# Designing a nanobody against a putative Fis-like DNA-binding protein

The binder covers a largely helical surface of a putative Fis-like DNA-binding protein from Pseudomonadota. Nonpolar side chains from the helices lie among charged residues, next to a loop that carries a histidine.

Target sequence: MQSDGKLSLAVRESLDEYFTHLDGQPPHAIYDMVLGCVEKPMLEYVLNKVGGNQSKAAEMLGINRNTLRKKMAIYGLE

The binder is a 117-residue nanobody, numbered sequentially rather than by an antibody scheme.

Starting sequence: QVQLQESGGGLVQPGGSLRLSCAASGFTFSIPLLRWYRQAPGEEREFVAFITLISGEINYADSVKGRFTISRDNGKNTLYLQMNSLKPEDTAVYFCVAQESFLKVSWGQGTQVTVSS

Modelled complex:
Amino acid sequence: MQSDGKLSLAVRESLDEYFTHLDGQPPHAIYDMVLGCVEKPMLEYVLNKVGGNQSKAAEMLGINRNTLRKKMAIYGLE
Amino acid sequence: QVQLQESGGGLVQPGGSLRLSCAASGFTFSIPLLRWYRQAPGEEREFVAFITLISGEINYADSVKGRFTISRDNGKNTLYLQMNSLKPEDTAVYFCVAQESFLKVSWGQGTQVTVSS
């Protein structure tokens, strides 16, 4: 396995644990769980850094402002 | 840890409708996976429906498809299950289930739905 950065390893370890605890049940919503676990704290961190300024946050994140607003609505950060 | 409280259960005649609500507390608006399960006496818990936060995916068990509708209101931290065309076979305790992360799952206490003539 390459790409053993801290974040990448944490995702793999979390998934290994998840699959271990399924007890024969099918997995659900892996995409949403992984994305939510990393995306929300990333947005919170950047927004805090810029004092809530969405234009500056969008620039720092490298996404357009409308995309940032959509994500903020999803995570209840408005 | 998220705490869940179901409501809206009761006794209803076949063909009737009920709307279940599940209020989430513990101060989280961003639960990636919300589900309904049900359990009839002497039976195993049965999957009913799920809804996801980010992708907005919705899925139903075949036994309820076309009759039940799952939805969520993120502003109210509430999960809903609209149940139409109810049958005696739908009689069960209905559980709200919140999966906050891979290993962090919470179950509600359940609300009784009884479909009887």
């Amino acid at each position: 396995m390459q790409s053993d950065g801290k974040l990448s390893l944490a995702v793999r370890e979390s998934l290994d644990e998840y699959f271990t605890h399924l007890d024969g049940q099918p997995p659900h919503a892996i995409y949403d769980m992984v994305l939510g676990c990393v995306e929300k704290p990333m947005l919170e961190y950047v927004l805090n850094k810029v004092g809530g300024n969405q234009s500056k946050a969008a620039e720092m994140l490298g996404i357009n402002r409308n995309t940032l607003r959509k994500k903020m609505a999803i995570y209840g950060l408005e | 840890q998220v705490q869940l409280q179901e409501s809206g259960g009761g006794l209803v005649q076949p063909g009737g409708s009920l709307r279940l609500s599940c209020a989430a507390s513990g101060f989280t608006f961003s639960i990636p996976l919300l589900r309904w399960y049900r359990q009839a006496p002497g039976e195993e818990r049965e999957f009913v429906a799920f809804i996801t936060l980010i992708s907005g995916e919705i899925n139903y068990a075949d036994s309820v498809k076309g009759r039940f509708t799952i939805s969520r209101d993120n502003g109210k931290n509430t999960l809903y299950l609209q149940m139409n065309s109810l049958k005696p076979e739908d009689t069960a305790v209905y559980f709200c289930v919140a999966q906050e992360s891979f290993l962090k799952v919470s179950w509600g206490q359940g609300t009784q739905v009884t479909v009887s003539s």

None of these binders has been made or tested, and all structures and outcomes are computed predictions. Each trial applies one or more swaps to the parent, the best design so far.

At the start, the binder's CDR1 loop spans target H28, M33 and K40, and CDR2 gathers around target D32. CDR3 rests on a patch that includes target L15, Y18, M33 and V34.

Trial 1. L103->F changes a CDR3 leucine that rests against target E17 and H21. The predicted binding verdict is steady, and the parent stays. The phenylalanine keeps target E17 and trades H21 for Y18, which may be an even exchange.

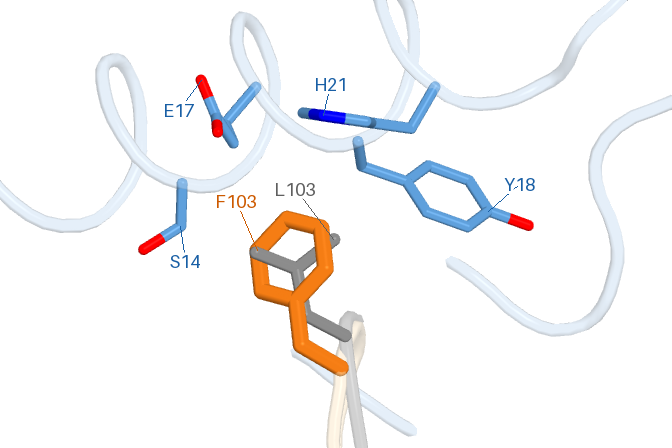
L103->F near target E17, Y18 and H21, with the old side chain gray, the new one orange and target residues blue. The close-ups each come from a single predicted structure, whose polar contacts are dashed; the text follows the consensus of the predictions, so the two can differ.

Trial 2. T52->D/L103->E replaces a CDR2 threonine touching target D32 and the leucine beside target E17 and H21. With this pair, the modelled binder may well bind less avidly, so the parent is kept. No reliable pose emerges. Each swap puts an acid near a target acid, so repulsion is plausible at either site.

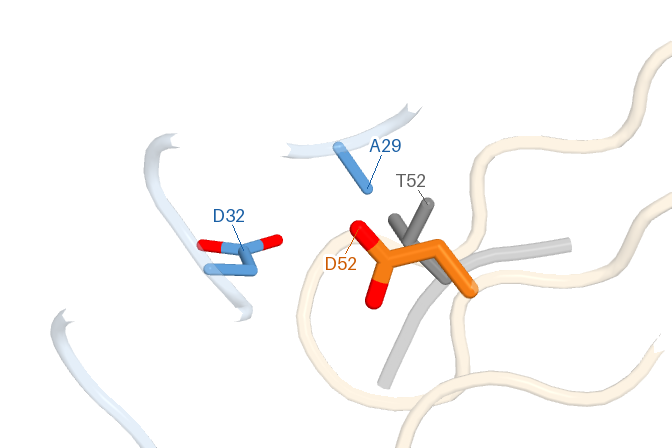
T52->D beside target A29 and D32.

Trial 3. L103->A trims the same leucine that meets target E17 and H21. This variant is predicted to bind as effectively as the parent, which stays. The alanine only grazes target E17, while binder S30 gains a hydrogen bond to the backbone of target Y75. Bulk at position 103 seems dispensable.

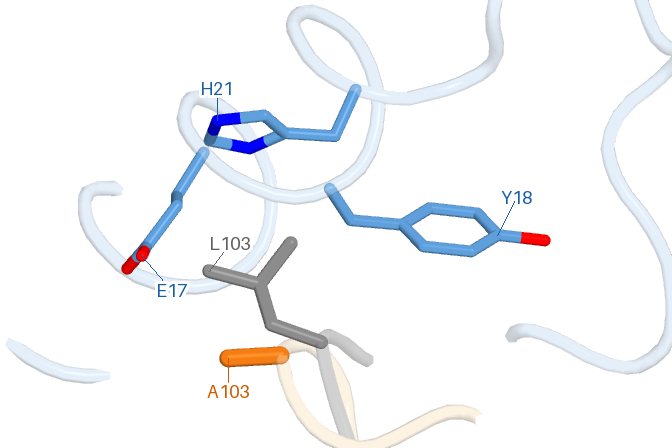
L103->A with target E17, Y18 and H21.

Trial 4. L53->R/S55->T/F102->L/L103->I alters two loops. In CDR2, L53 touches target I74 and Y75, and both its backbone and S55 hydrogen-bond to target D32. In CDR3, F102 covers the nonpolar patch and L103 meets target E17 and H21. With these swaps, predicted binding weakens, and they are dropped. The pose is uncertain, so contacts cannot identify the cause.

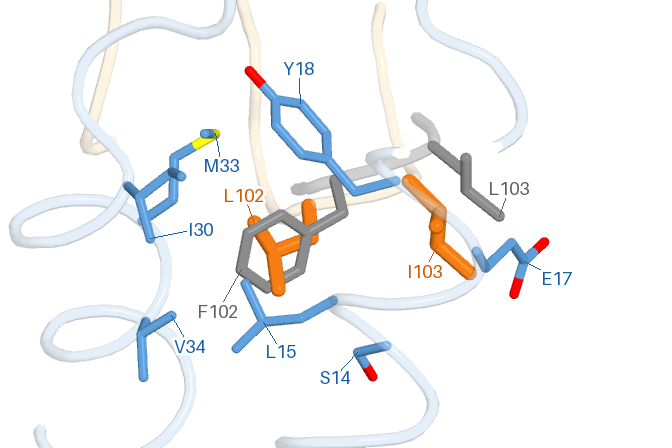
F102->L/L103->I among target L15, E17, Y18, M33 and V34.

Trial 5. F29->S/P32->L/F50->Y/K104->P touches all three loops. In CDR1, F29 grazes target Y75 and P32 lies against target D32 and M33. F50 in CDR2 meets target H28, and K104 in CDR3 has no lasting contact. The set appears beneficial to predicted binding and becomes the parent. L32 now covers target M33 and G36, S29 brushes target K40, Y50 stays on target H28, and P104 has no steady partner. Binder R35 and T52 gain hydrogen bonds to target H28 and D32 respectively, while S30 and L53 lose their packing against target Y75. The new packing and bonds may explain the gain, but no single swap can be credited.

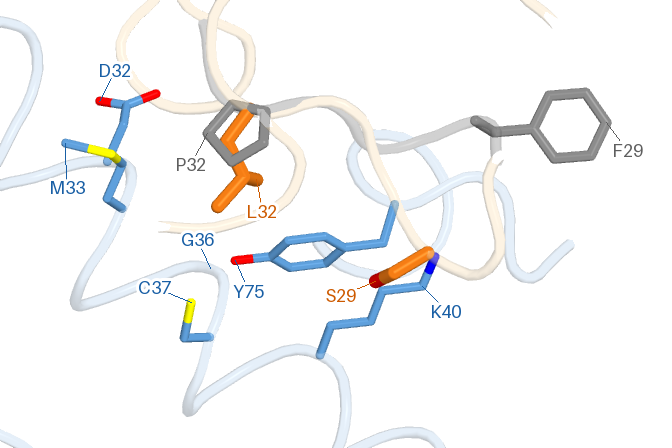
F29->S/P32->L near target D32, M33, G36, K40 and Y75.

Trial 6. S29->Y/L32->R replaces the serine brushing target K40 and the leucine on target M33 and G36. Of note, predicted binding goes down sharply, and the pair is discarded. The binder has no dependable placement. A charged arginine probably suits this nonpolar spot poorly, though the bulky tyrosine may contribute.

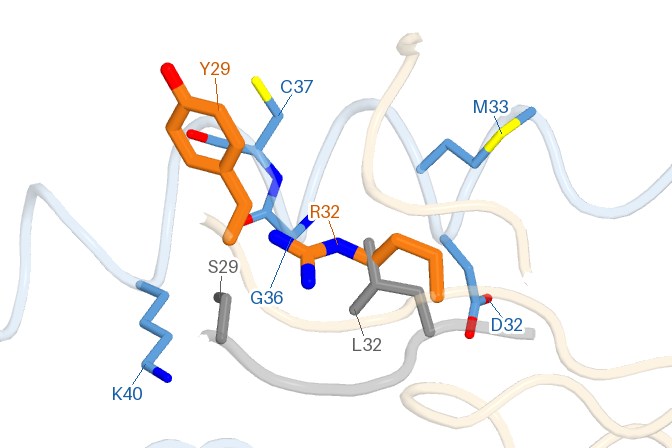
S29->Y/L32->R near target M33, G36 and K40.

Trial 7. S30->T/L32->A/R35->H/Q99->P mainly alters CDR1, where S30 hydrogen-bonds to target K40, L32 covers target M33 and G36, and R35 bonds to target H28. Q99 in CDR3 skims target Y18 and M33. The computed binding verdict is much worse, so the parent stands. No clear pose is found. Lost packing, disturbed hydrogen bonds or a proline-constrained CDR3 could each be responsible.

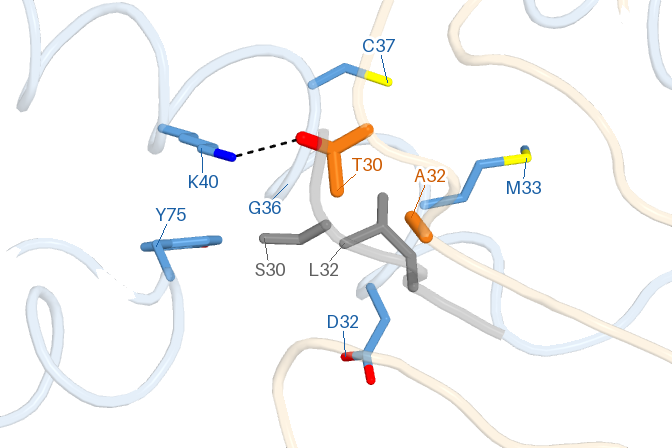
S30->T/L32->A with target M33, G36, K40 and Y75.

Trial 8. T52->V changes the threonine that touches and hydrogen-bonds to target D32. With valine, the modelled binder may well bind far less avidly, and the swap is rejected. Its pose is unresolved. Valine is close to threonine in shape but has a methyl in place of the hydroxyl, which suggests that the hydroxyl matters beside the target carboxylate.

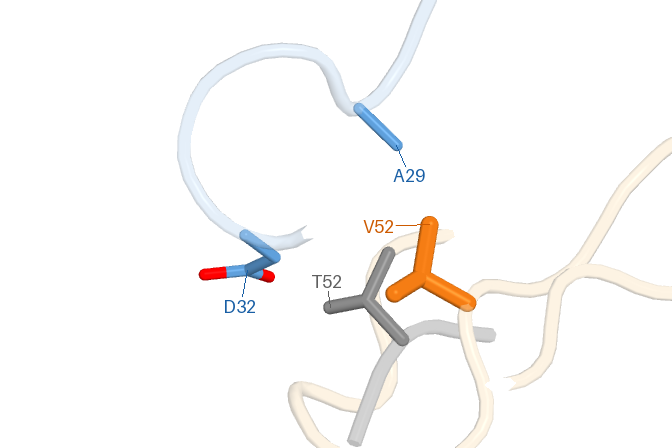
T52->V beside target A29 and D32.

Trial 9. S30->M replaces the serine bonded to target K40. This variant is a weaker predicted binder than the parent and is set aside. Methionine lies against target G36, K40 and Y75, but the hydrogen bond is gone, and binder L103 loses its packing with target E17 and H21. The added contact apparently fails to repay those losses.

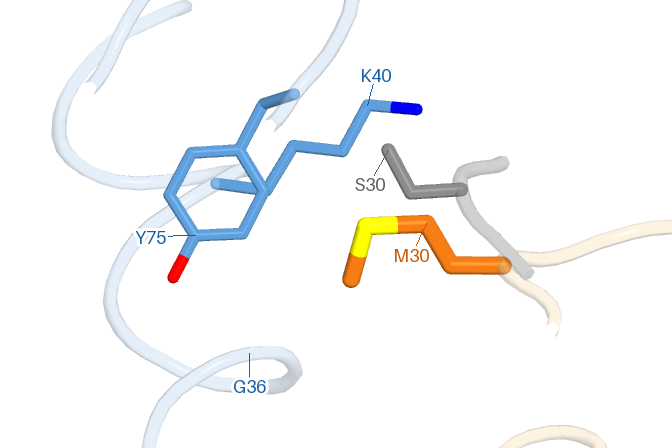
S30->M with target G36, K40 and Y75.

Trial 10. S30->D puts an acid in place of that same partner of target K40. With aspartate, predicted binding weakens, so serine stays. A salt bridge might seem likely, but no trustworthy pose supports one. Together with methionine, this suggests that the site prefers a small, neutral hydrogen-bonding group.

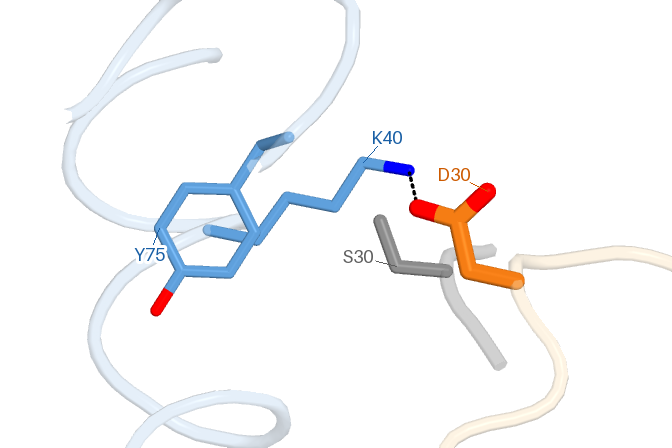
S30->D near target K40 and Y75.

Trial 11. L32->F/L33->V/L53->Q/S55->I changes CDR1 and CDR2. L32 contacts target M33 and G36, L33 contacts target H28 and A29, L53 meets target I74, and S55 bonds to target D32. The set appears highly detrimental to predicted binding and is not kept. The model cannot place the binder reliably. Losing the S55 hydroxyl is one possible cause, and altered CDR1 packing is another.

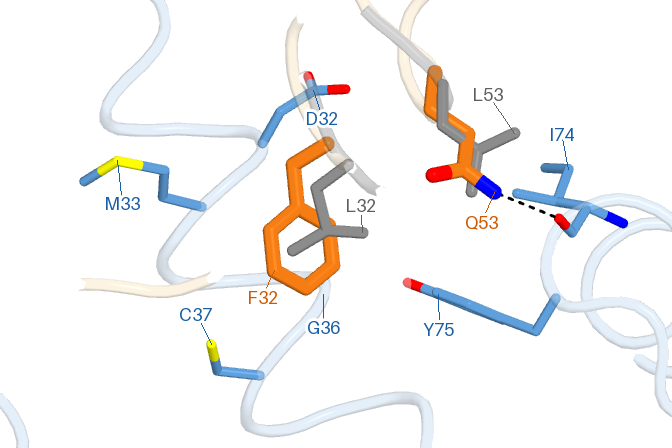
L32->F/L53->Q near target M33, G36, I74 and Y75.

Trial 12. S30->D/L33->P/T52->H/S55->G replaces the serine bonded to target K40, the leucine on target H28 and A29, and the CDR2 hydroxyls directed at target D32. Here, computed binding goes down steeply, and the parent is retained. No settled pose results. Stripping these hydroxyls together is a likely reason, although proline may also distort CDR1.

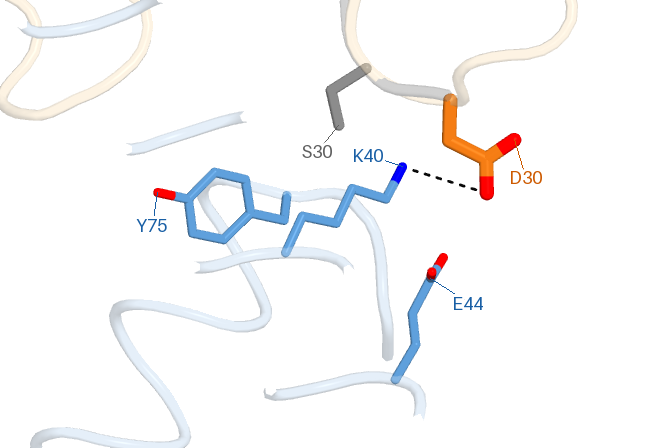
S30->D with target K40, E44 and Y75.

Trial 13. L34->M/S55->T/S101->G/F102->L spans all three loops. L34 in CDR1 has no stable target contact, S55 bonds to target D32, S101 in CDR3 grazes target M33 and C37, and F102 covers the nonpolar patch. The predicted binding verdict is far worse, and the set is dropped. Without a credible pose, contacts offer no explanation. Changes at 34 or 101 might affect loop shape.

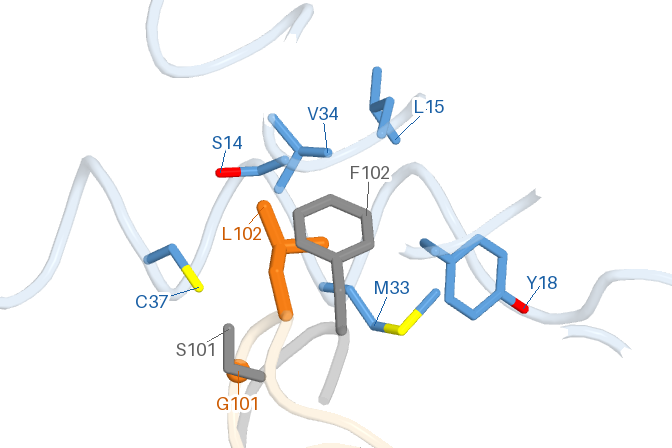
S101->G/F102->L among target L15, Y18, M33, V34 and C37.

Trial 14. I54->V shortens a CDR2 residue that lies against target D32, L35 and Y75 and bonds to D32 through its backbone. With valine, the modelled binder may well bind more avidly, and it becomes the parent. V54 keeps the packing but loses the backbone bond. Binder L32 reaches target C37, F102 trades target S14 for I30, L33 leaves target H28, and E57 approaches the like-charged target D32. The smaller residue may let the interface settle differently, but these mixed changes do not clearly explain the gain.

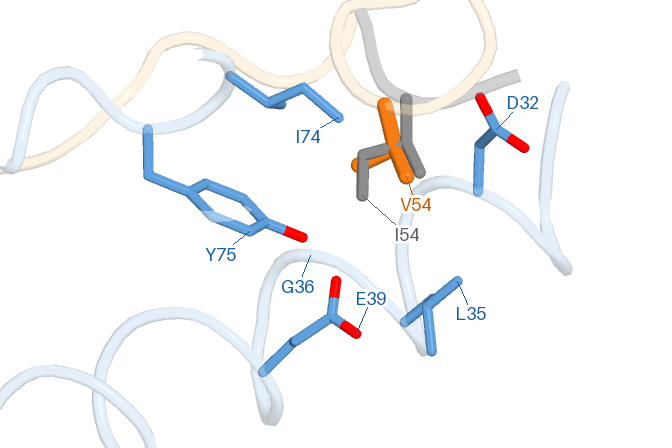
I54->V near target D32, L35 and Y75.

Trial 15. R35->Q/F102->L changes the arginine that touches and bonds to target H28 and the ring on target L15, Y18, I30, M33 and V34. This variant is a stronger predicted binder than the parent and replaces it. Q35 keeps the hydrogen bond, and L102 covers nearly the same patch, exchanging target I30 for S14. Binder V54 loses contact with target L35. Smaller side chains seem able to do both jobs, though their separate effects are unknown.

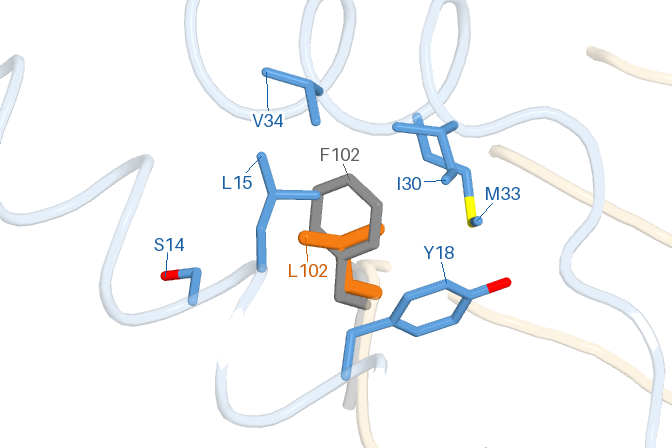
F102->L among target S14, L15, Y18, I30, M33 and V34.

Trial 16. L32->R/S55->D/E100->D/S101->D replaces the leucine on target M33, G36 and C37 and the serine bonded to target D32. In CDR3, E100 skims target C37, and S101 skims target M33 and C37. With these swaps, predicted binding weakens greatly, and the parent remains. The pose is indeterminate. Charges beside nonpolar residues and an acid facing target D32 are both plausible liabilities.

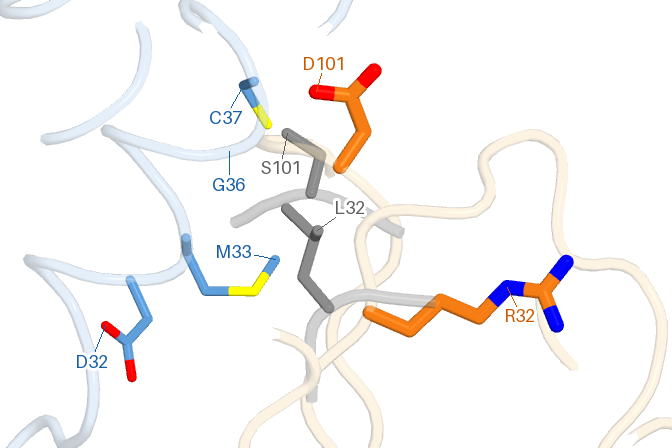
L32->R/S101->D near target D32, M33, G36 and C37.

Trial 17. S29->T/Q35->V/T52->Y/S101->V changes Q35 and T52, which bond to target H28 and D32 respectively. S29 lightly touches target K40, and S101 brushes target M33 and C37. The set appears severely detrimental to computed binding and is discarded. No firm pose is available. Valine cannot make glutamine's side-chain bond, and tyrosine probably holds its hydroxyl too far out to replace threonine's.

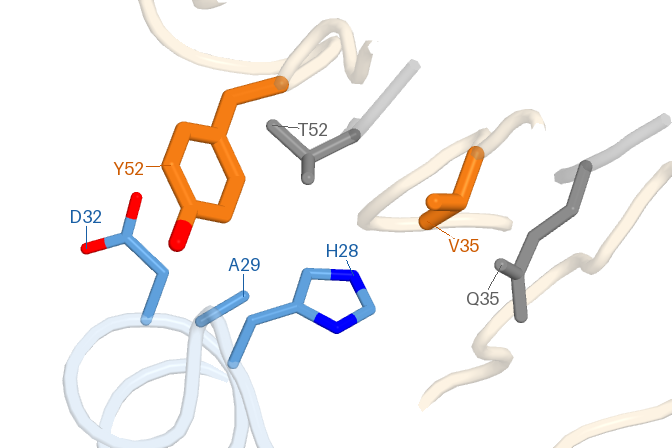
Q35->V/T52->Y with target H28, A29 and D32.

Trial 18. Q35->R/Y50->F/L53->R/S55->T alters the glutamine bonded to target H28, the tyrosine on target H28 and A29, the leucine on target I74 and the serine bonded to target D32. Of note, predicted binding stays about level, so the parent is unchanged. R35 bonds to target H28, F50 rests against it, and R53 bonds to the backbone of target I74. T55 keeps the bonds to target D32 and touches target Y31. Binder L33 regains target H28, V54 gains a backbone bond to target D32, and L32 loses target C37. Preserving the main polar contacts may explain the tolerance.

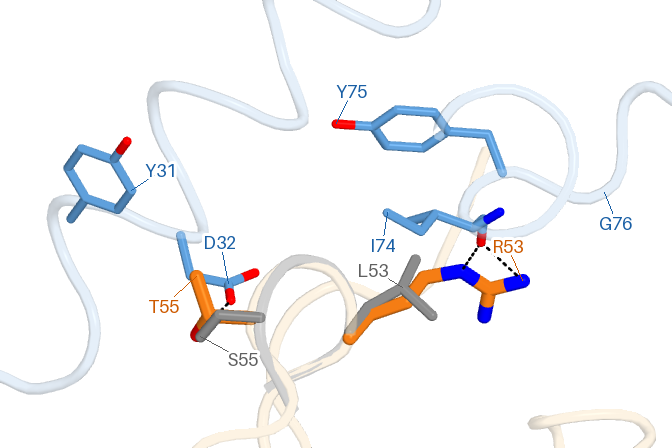
L53->R/S55->T near target Y31, D32, I74 and Y75.

The best design comes from trial 15 and carries F29->S/P32->L/R35->Q/F50->Y/I54->V/F102->L/K104->P. It is predicted to bind far better than the starting nanobody, and its interface is modelled with confidence.

Final sequence: QVQLQESGGGLVQPGGSLRLSCAASGFTSSILLLQWYRQAPGEEREFVAYITLVSGEINYADSVKGRFTISRDNGKNTLYLQMNSLKPEDTAVYFCVAQESLLPVSWGQGTQVTVSS

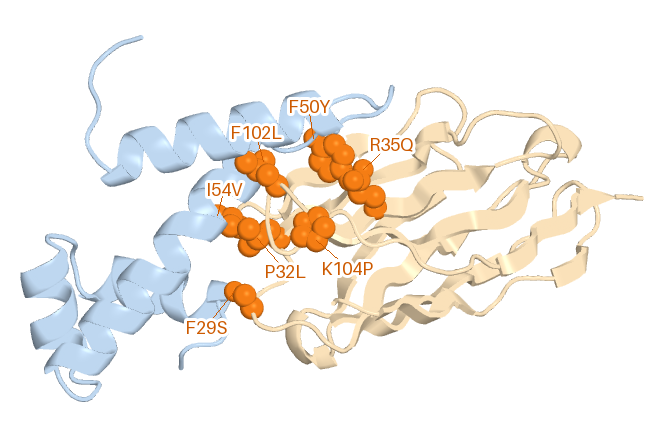
The final complex, with the target pale blue, the binder pale orange and side chains that differ from the start as orange spheres.

The predictions favor small hydroxyl side chains facing target D32 and K40. Against D32, this means threonine at binder position 52 and serine at 55, where threonine is tolerated in one combination. Against K40, it means serine at 30. Single swaps support the choices at 30 and 52 most directly. Target H28 is served by a hydrogen-bonding glutamine or arginine at 35 and an aromatic ring at 50. The binder's framework also takes part, with F47 against target H28 and Y37 bonded to target Q25.

For the nonpolar surface, the predictions favor moderate size: leucine at binder position 32 over target M33, G36 and C37, valine at 54 beside target Y75, and leucine or phenylalanine at 102 on target L15, Y18, M33 and V34. Position 103 accepts alanine, leucine or phenylalanine. The predictions argue against removing the hydroxyl at 30 or 52. Less certainly, because those swaps come in groups, they also disfavor arginine at 32, loss of the hydroxyl at 55, and new acids facing target D32.